Target, the Rab-GAP TBC domain of the GTPase-activating protein GYP7 from Candida glabrata: LADDATRKEVWPFLLGVYPWDSSEDERKQLRKALHDEYMELKQKWVDREVNLDNDEEEYWKDQLFRIEKDVKRNDRNIDIYKYNTSDNLPFPEDTAPTTDDDDSIKNPNLKKLADILTTYNIFNPNLGYVQGMTDLLSPLYYIIRDEETTFWCFTNFMERMERNFLRDQSGIRDQMLALTDLCQLMLPRLSAHLQKCDSSDLFFCFRMLLVWFKREFNYDDIFNIWEVFFTDF

Starting design, a 67-residue minibinder with three helices: HSSSIAYSIVIAILFLLPILRKRKIPGSKKLMKKLIKKGKKMAKEFGLDELIEILDEIEEEIDEEDN

The site was a mostly helical surface containing hydrophobic target residues such as Leu179, Leu182, Phe204, Phe213, Phe217 and Phe229, along with charged ones such as Arg189, Glu216, Asp221 and Asp232. Every change below was made to the binder, and residues numbered above 67 belong to the target. All structures and binding effects were computed, so experiments might tell a different story.

## Variant 1: Ser8Asn and Phe15Val

Both changes fell in helix 1. The starting design had no reliable placement on the target, so neither old residue had assignable contacts. The variant was an equally poor predicted binder and was dropped. It too lacked a dependable pose.

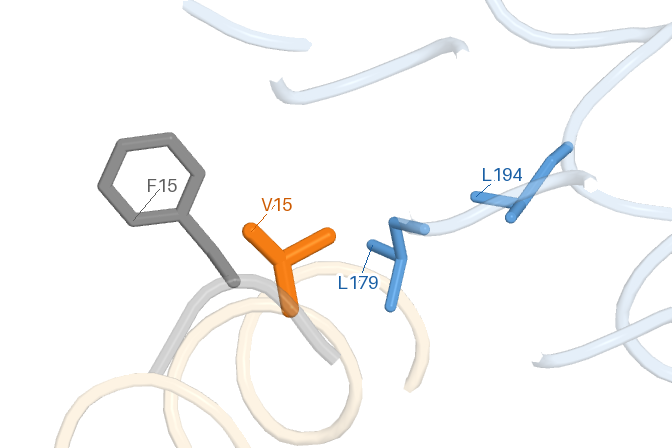
Phe15Val near target Leu179 and Leu194, with the old binder laid onto the new pose, the old side chain gray, the new one orange and target residues blue. Dashes in these pictures mark polar contacts in a single prediction; the text counts only contacts that most of the models share.

## Variant 2: Phe15Leu

Phe15, with no defined partners, became leucine. The predicted effect was positive, and this became the working design. The binder now docked, with Leu15 against target Leu179, Phe213 and Phe229. Leucine probably fitted this pocket better than a rigid ring. The earlier valine may have been too short, although it came with a second change.

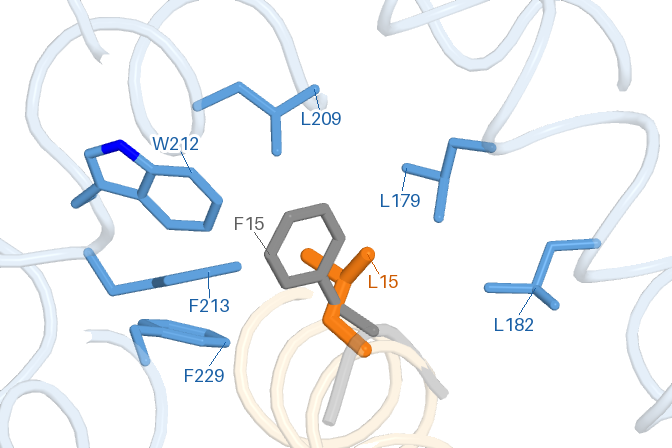
Phe15Leu among target Leu179, Leu182, Phe213 and Phe229.

## Variant 3: Lys34Asn and Ile54Phe

Lys34 in helix 2 formed salt bridges with target Asp220 and Asp221, while Ile54 in helix 3 rested on Arg189 and Leu190. The variant underperformed badly in silico, and its placement became uncertain. Lost charge pairing, an oversized ring or both could have been responsible.

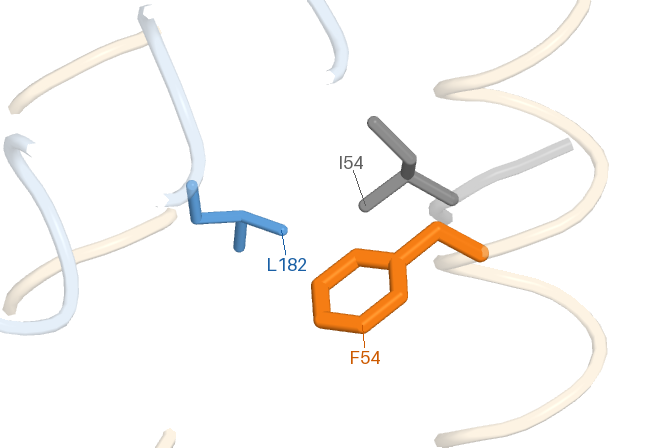
Ile54Phe near target Leu182, with the old binder laid onto the new pose.

## Variant 4: Leu14Trp and Arg23Tyr

In helix 1, Leu14 touched target Leu179, Leu182, Cys183, Met186 and Leu187. Arg23 paired with Asp232 and hydrogen-bonded to the Thr231 backbone. This was a far poorer predicted binder, with no trustworthy pose. Tryptophan may have crowded a snug position, and tyrosine could not replace the salt bridge.

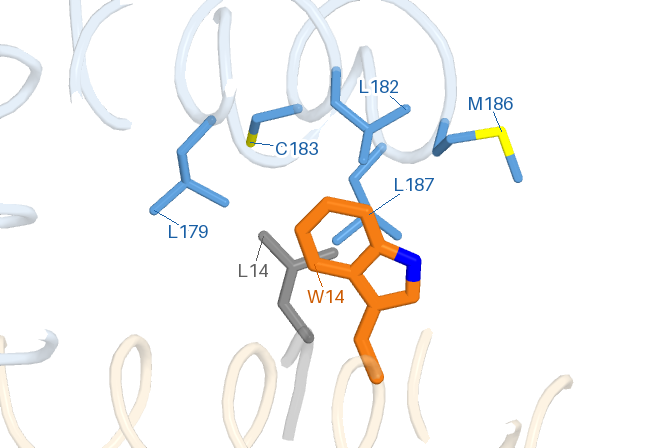
Leu14Trp beside target Leu179, Leu182, Cys183, Met186 and Leu187.

## Variant 5: Ser8Lys and Val10Ile

Early in helix 1, Ser8 lay against target Met208 and Glu216, and Val10 against Leu190. The predicted effect was probably negative. In a shifted pose, Lys8 touched Phe204 and Met208 but approached the positive Arg207, while Ile10 had no stable partner. Repulsion or the lost Leu190 contact may have contributed.

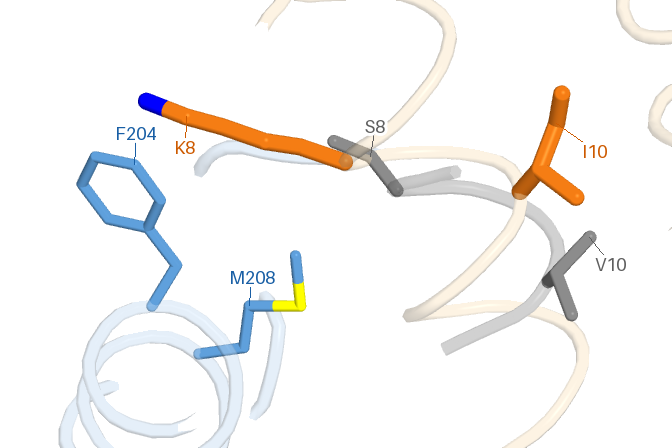
Ser8Lys and Val10Ile with target Phe204 and Met208, the old binder overlaid on the new pose.

## Variant 6: Ala12Ile and Glu50Ser

Ala12 in helix 1 sat against target Phe213 and Phe217. Glu50 in helix 3 paired with Arg189 and touched His193. The variant underperformed in silico. It docked differently, with Ile12 reaching residues including Ile172, Met176 and Phe206, and Ser50 only grazing Met186 and Leu187. The earlier arrangement may have needed a small residue at 12, the salt bridge at 50, or both.

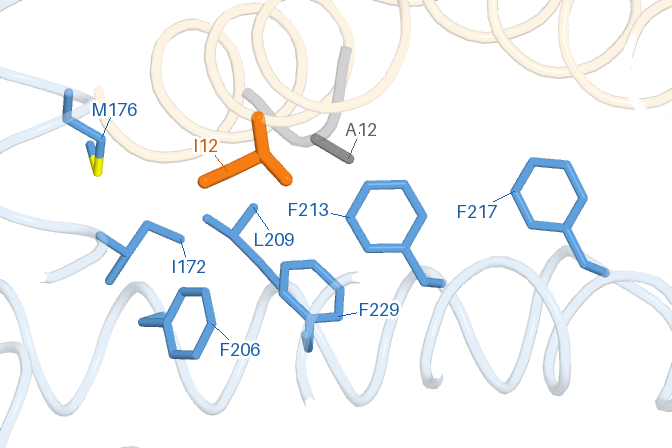
Ala12Ile with target Ile172, Met176, Phe206, Phe213 and Phe217.

## Variant 7: Ile11Val

Ile11 in helix 1 contacted target Leu179, Phe204, Cys205, Met208 and Phe213. Shortening it gave a poorer predicted binder. The pose moved, and Val11 touched only Leu194, suggesting that isoleucine's extra carbon had helped seat the helix in this design.

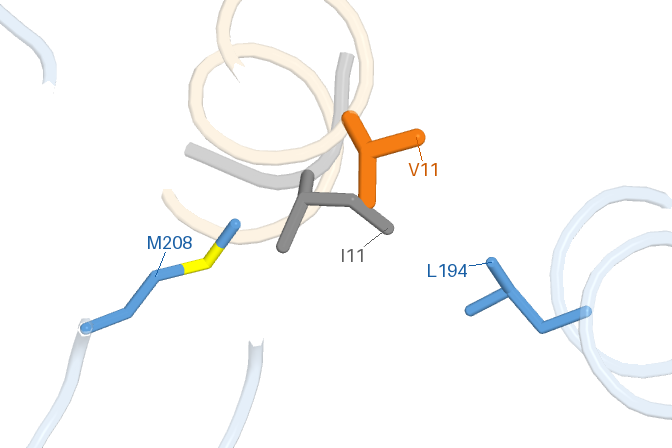
Ile11Val near target Leu194 and Met208, the old binder overlaid on the new pose.

## Variant 8: Ser8Arg and Ile19Val

Ser8 touched target Met208 and Glu216, and Ile19, further along helix 1, met Val228, Phe229 and Asp232. The predicted effect was roughly neutral, so neither change was kept. The binder shifted, placing Arg8 on Phe204, while Val19 merely brushed Leu179, Leu182 and Phe229. New packing by binder Ala12 and Ile13 may have offset the losses.

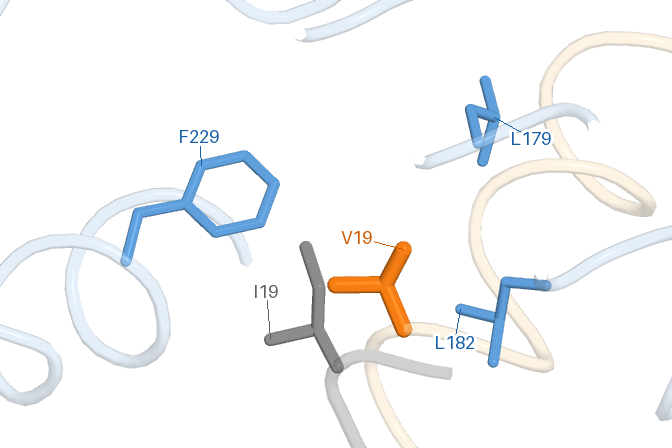
Ile19Val near target Leu179, Leu182 and Phe229, with the old binder laid onto the new pose.

## Variant 9: Ile9Phe and Lys38Trp

Ile9 in helix 1 leaned on target Phe217, and Lys38 in helix 2 paired with Asp221. The predicted effect was strongly negative, and no convincing pose remained. Losing the charge or adding aromatic bulk at either position could explain it.

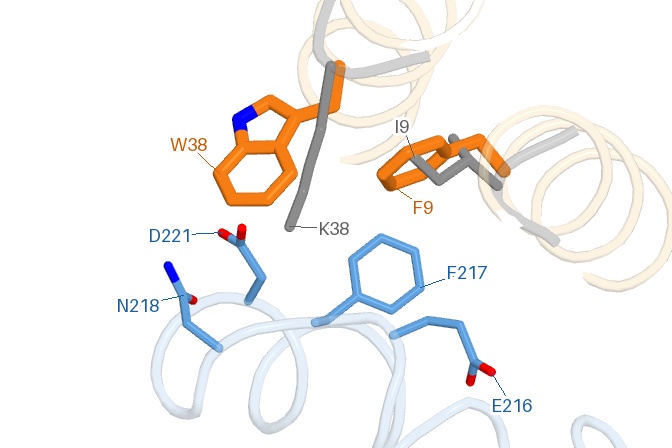
Lys38Trp and Ile9Phe with target Glu216, Phe217, Asn218 and Asp221.

## Variant 10: Arg23Leu and Glu50Gly

Arg23 engaged target Thr231 and Asp232, and Glu50 engaged Arg189 and His193. Replacing them produced a much poorer predicted binder that could not be placed reliably. The loss of charge pairing was a plausible cause, and glycine may also have loosened helix 3.

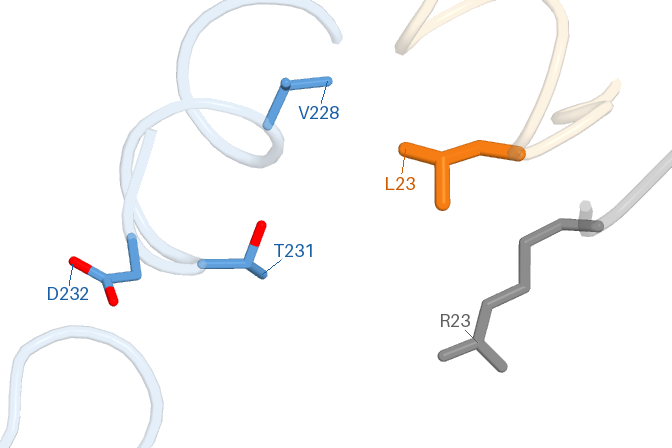
Arg23Leu beside target Val228, Thr231 and Asp232.

## Variant 11: Ser28Met and Met32Gln

Neither of these helix 2 residues touched the target consistently. In silico, the variant underperformed and lost its defined pose. Interface contacts did not explain this, though an effect on the binder's own fold was possible.

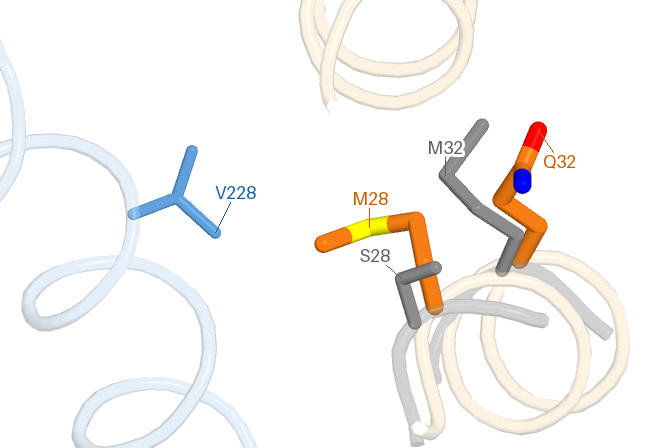
Ser28Met and Met32Gln with target Val228.

## Variant 12: Ser8Arg and Leu20Met

Ser8 lay against target Met208 and Glu216, and Leu20, late in helix 1, against Val228. This variant outperformed the working design in silico, and both changes were carried forward. Arg8 kept serine's partners, added Phe204 and formed a salt bridge with Glu216. Met20 stayed on Val228, and binder Leu31 gained Ile225. The bridge may have helped, but Arg8 had neither formed it nor brought a net gain in variant 8, so the credit belonged to the pair.

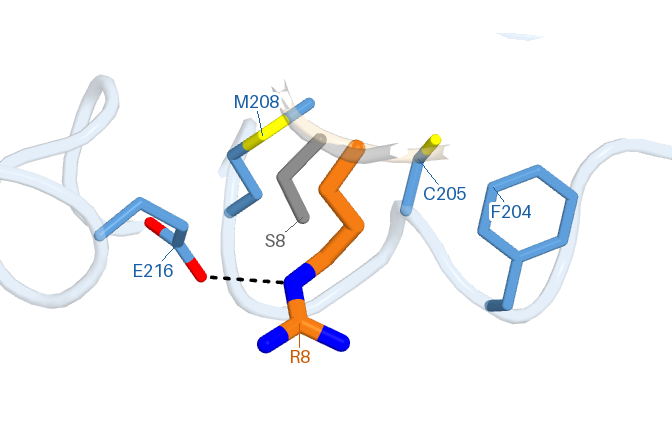
Ser8Arg among target Phe204, Cys205, Met208 and Glu216.

## Variant 13: Ile11Val and Ile58Val

Ile11 now touched target Leu179, Phe204, Cys205 and Met208, while Ile58 in helix 3 touched Leu187. Predicted binding was about unchanged, and the working design stayed. In a shifted pose, Val11 retained Phe204 and Met208, and Val58 retained Leu187. Val11 had lost those partners in variant 7, so its cost may depend on the surrounding sequence.

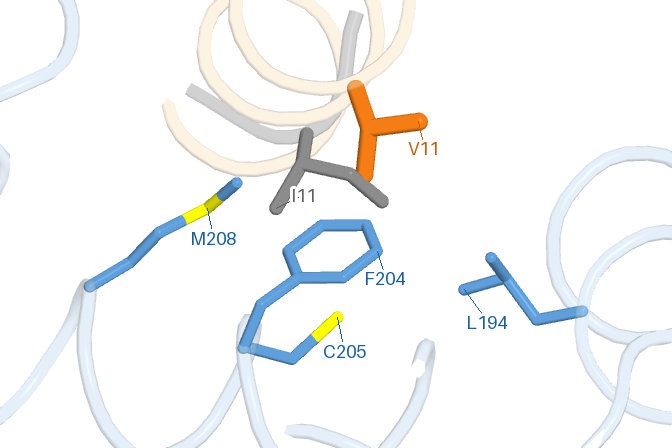
Ile11Val with target Leu194, Phe204, Cys205 and Met208, the old binder overlaid on the new pose.

## Variant 14: Arg21Tyr and Glu53Tyr

Arg21 in helix 1 grazed target Met186, and Glu53 in helix 3 formed a salt bridge with Arg189. The result was a far poorer predicted binder without a credible pose. Removing an acidic partner of Arg189 was a plausible cause, but Tyr21 could not be excluded.

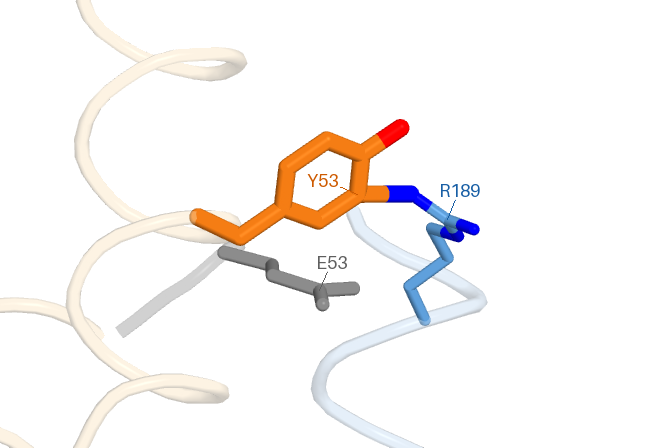
Glu53Tyr beside target Arg189.

## Variant 15: Ile9Gln and Pro18Ala

Within helix 1, Ile9 rested on target Phe217 and Pro18 on Met186. The predicted effect was slightly positive, and both changes joined the working design. The pose shifted, with Gln9 hydrogen-bonding to the Glu216 backbone, Ala18 meeting Leu182 and Leu187, and binder Ile13 picking up Phe217. Alanine suits the middle of a helix better than proline, so a more regular helix, the new hydrogen bond or both may have helped.

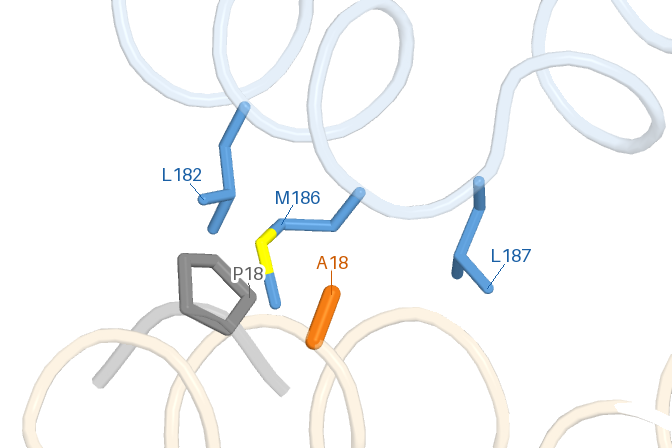
Pro18Ala near target Leu182, Met186 and Leu187, with the old binder laid onto the new pose.

## Variant 16: Leu16Thr and Leu48Met

Leu16 in helix 1 nestled among target Phe213, Phe217, Ile225 and Phe229, whereas the loop residue Leu48 had no lasting target contact. The variant underperformed by a wide margin in silico. Thr16 kept only Ile225, and Met48 gained no partner. The contacts pointed to position 16, although this pair alone could not establish that.

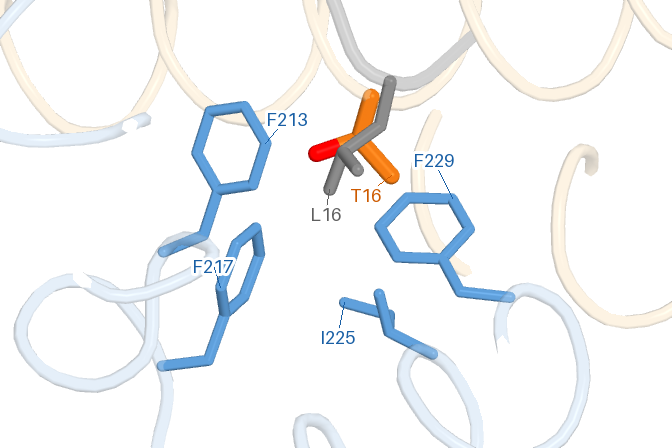
Leu16Thr among target Phe213, Phe217, Ile225 and Phe229.

## Variant 17: Phe46Tyr and Asp56Glu

Phe46 in helix 2 and Asp56 in helix 3 had no steady partners on the target. The predicted effect was essentially neutral, and neither change was kept. The new residues also stayed off the interface, which probably made these conservative swaps tolerable, even though binder Gln9 lost its hydrogen bond and Lys34 its bridge to Asp221.

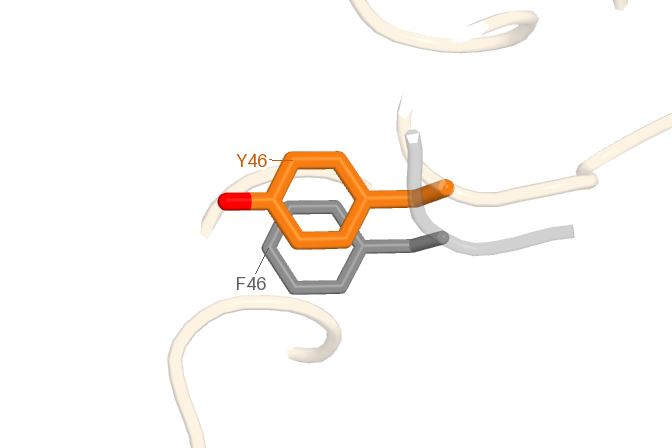
Phe46Tyr, with no target residue close enough to draw.

## Variant 18: Leu16Thr

Leu16, touching target Phe213, Phe217, Ile225 and Phe229, was changed alone. The predicted effect was strongly negative, showing that this change was enough without Leu48Met. Thr16 kept the other partners but lost Phe229, as did binder Met20 and Ile25. Threonine is shorter, more polar and less suited to helices than leucine, so it probably filled this aromatic patch poorly.

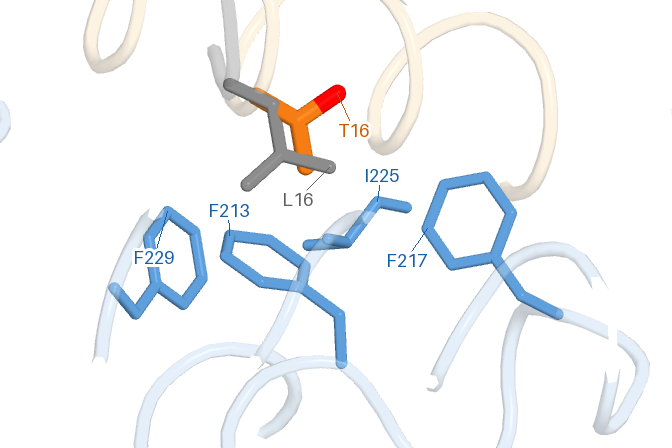
Leu16Thr as a single change, with target Phe213, Phe217, Ile225 and Phe229.

## The best design and what the target favored

Variant 15 was the best overall, carrying Ser8Arg, Ile9Gln, Phe15Leu, Pro18Ala and Leu20Met. It was a far better predicted binder than the start, with an interface modelled at moderate confidence.

Final sequence: HSSSIAYRQVIAILLLLAIMRKRKIPGSKKLMKKLIKKGKKMAKEFGLDELIEILDEIEEEIDEEDN

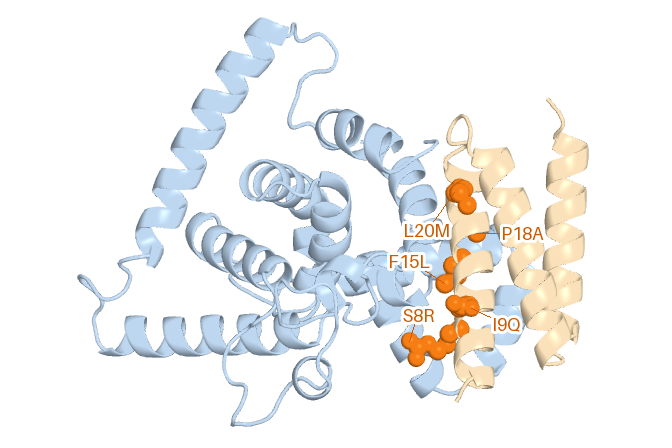
The whole final complex, with the target pale blue, the binder pale orange and side chains that differ from the start as orange spheres.

The predictions favored a largely aliphatic face on binder helix 1, with Leu15, Leu16 and Ile19 covering the target patch around Leu179, Phe213 and Phe229. Single changes supported leucine at 15 and 16 most clearly. Isoleucine was the safer choice at 11, while support for alanine at 12 and 18 came only from paired changes.

Around that core, the predictions favored complementary polar groups: binder Arg8 and Gln9 at target Glu216, Arg23 at Asp232, Lys34 and Lys38 at Asp221, and Glu50, Glu53 and Glu57 toward Lys196 and Arg189. Every variant that replaced a salt-bridging residue underperformed in silico, although each carried another change. The predictions argued against removing those charges, against threonine at 16 and phenylalanine at 15, and, more tentatively, against large aromatics at 9, 14 and 54.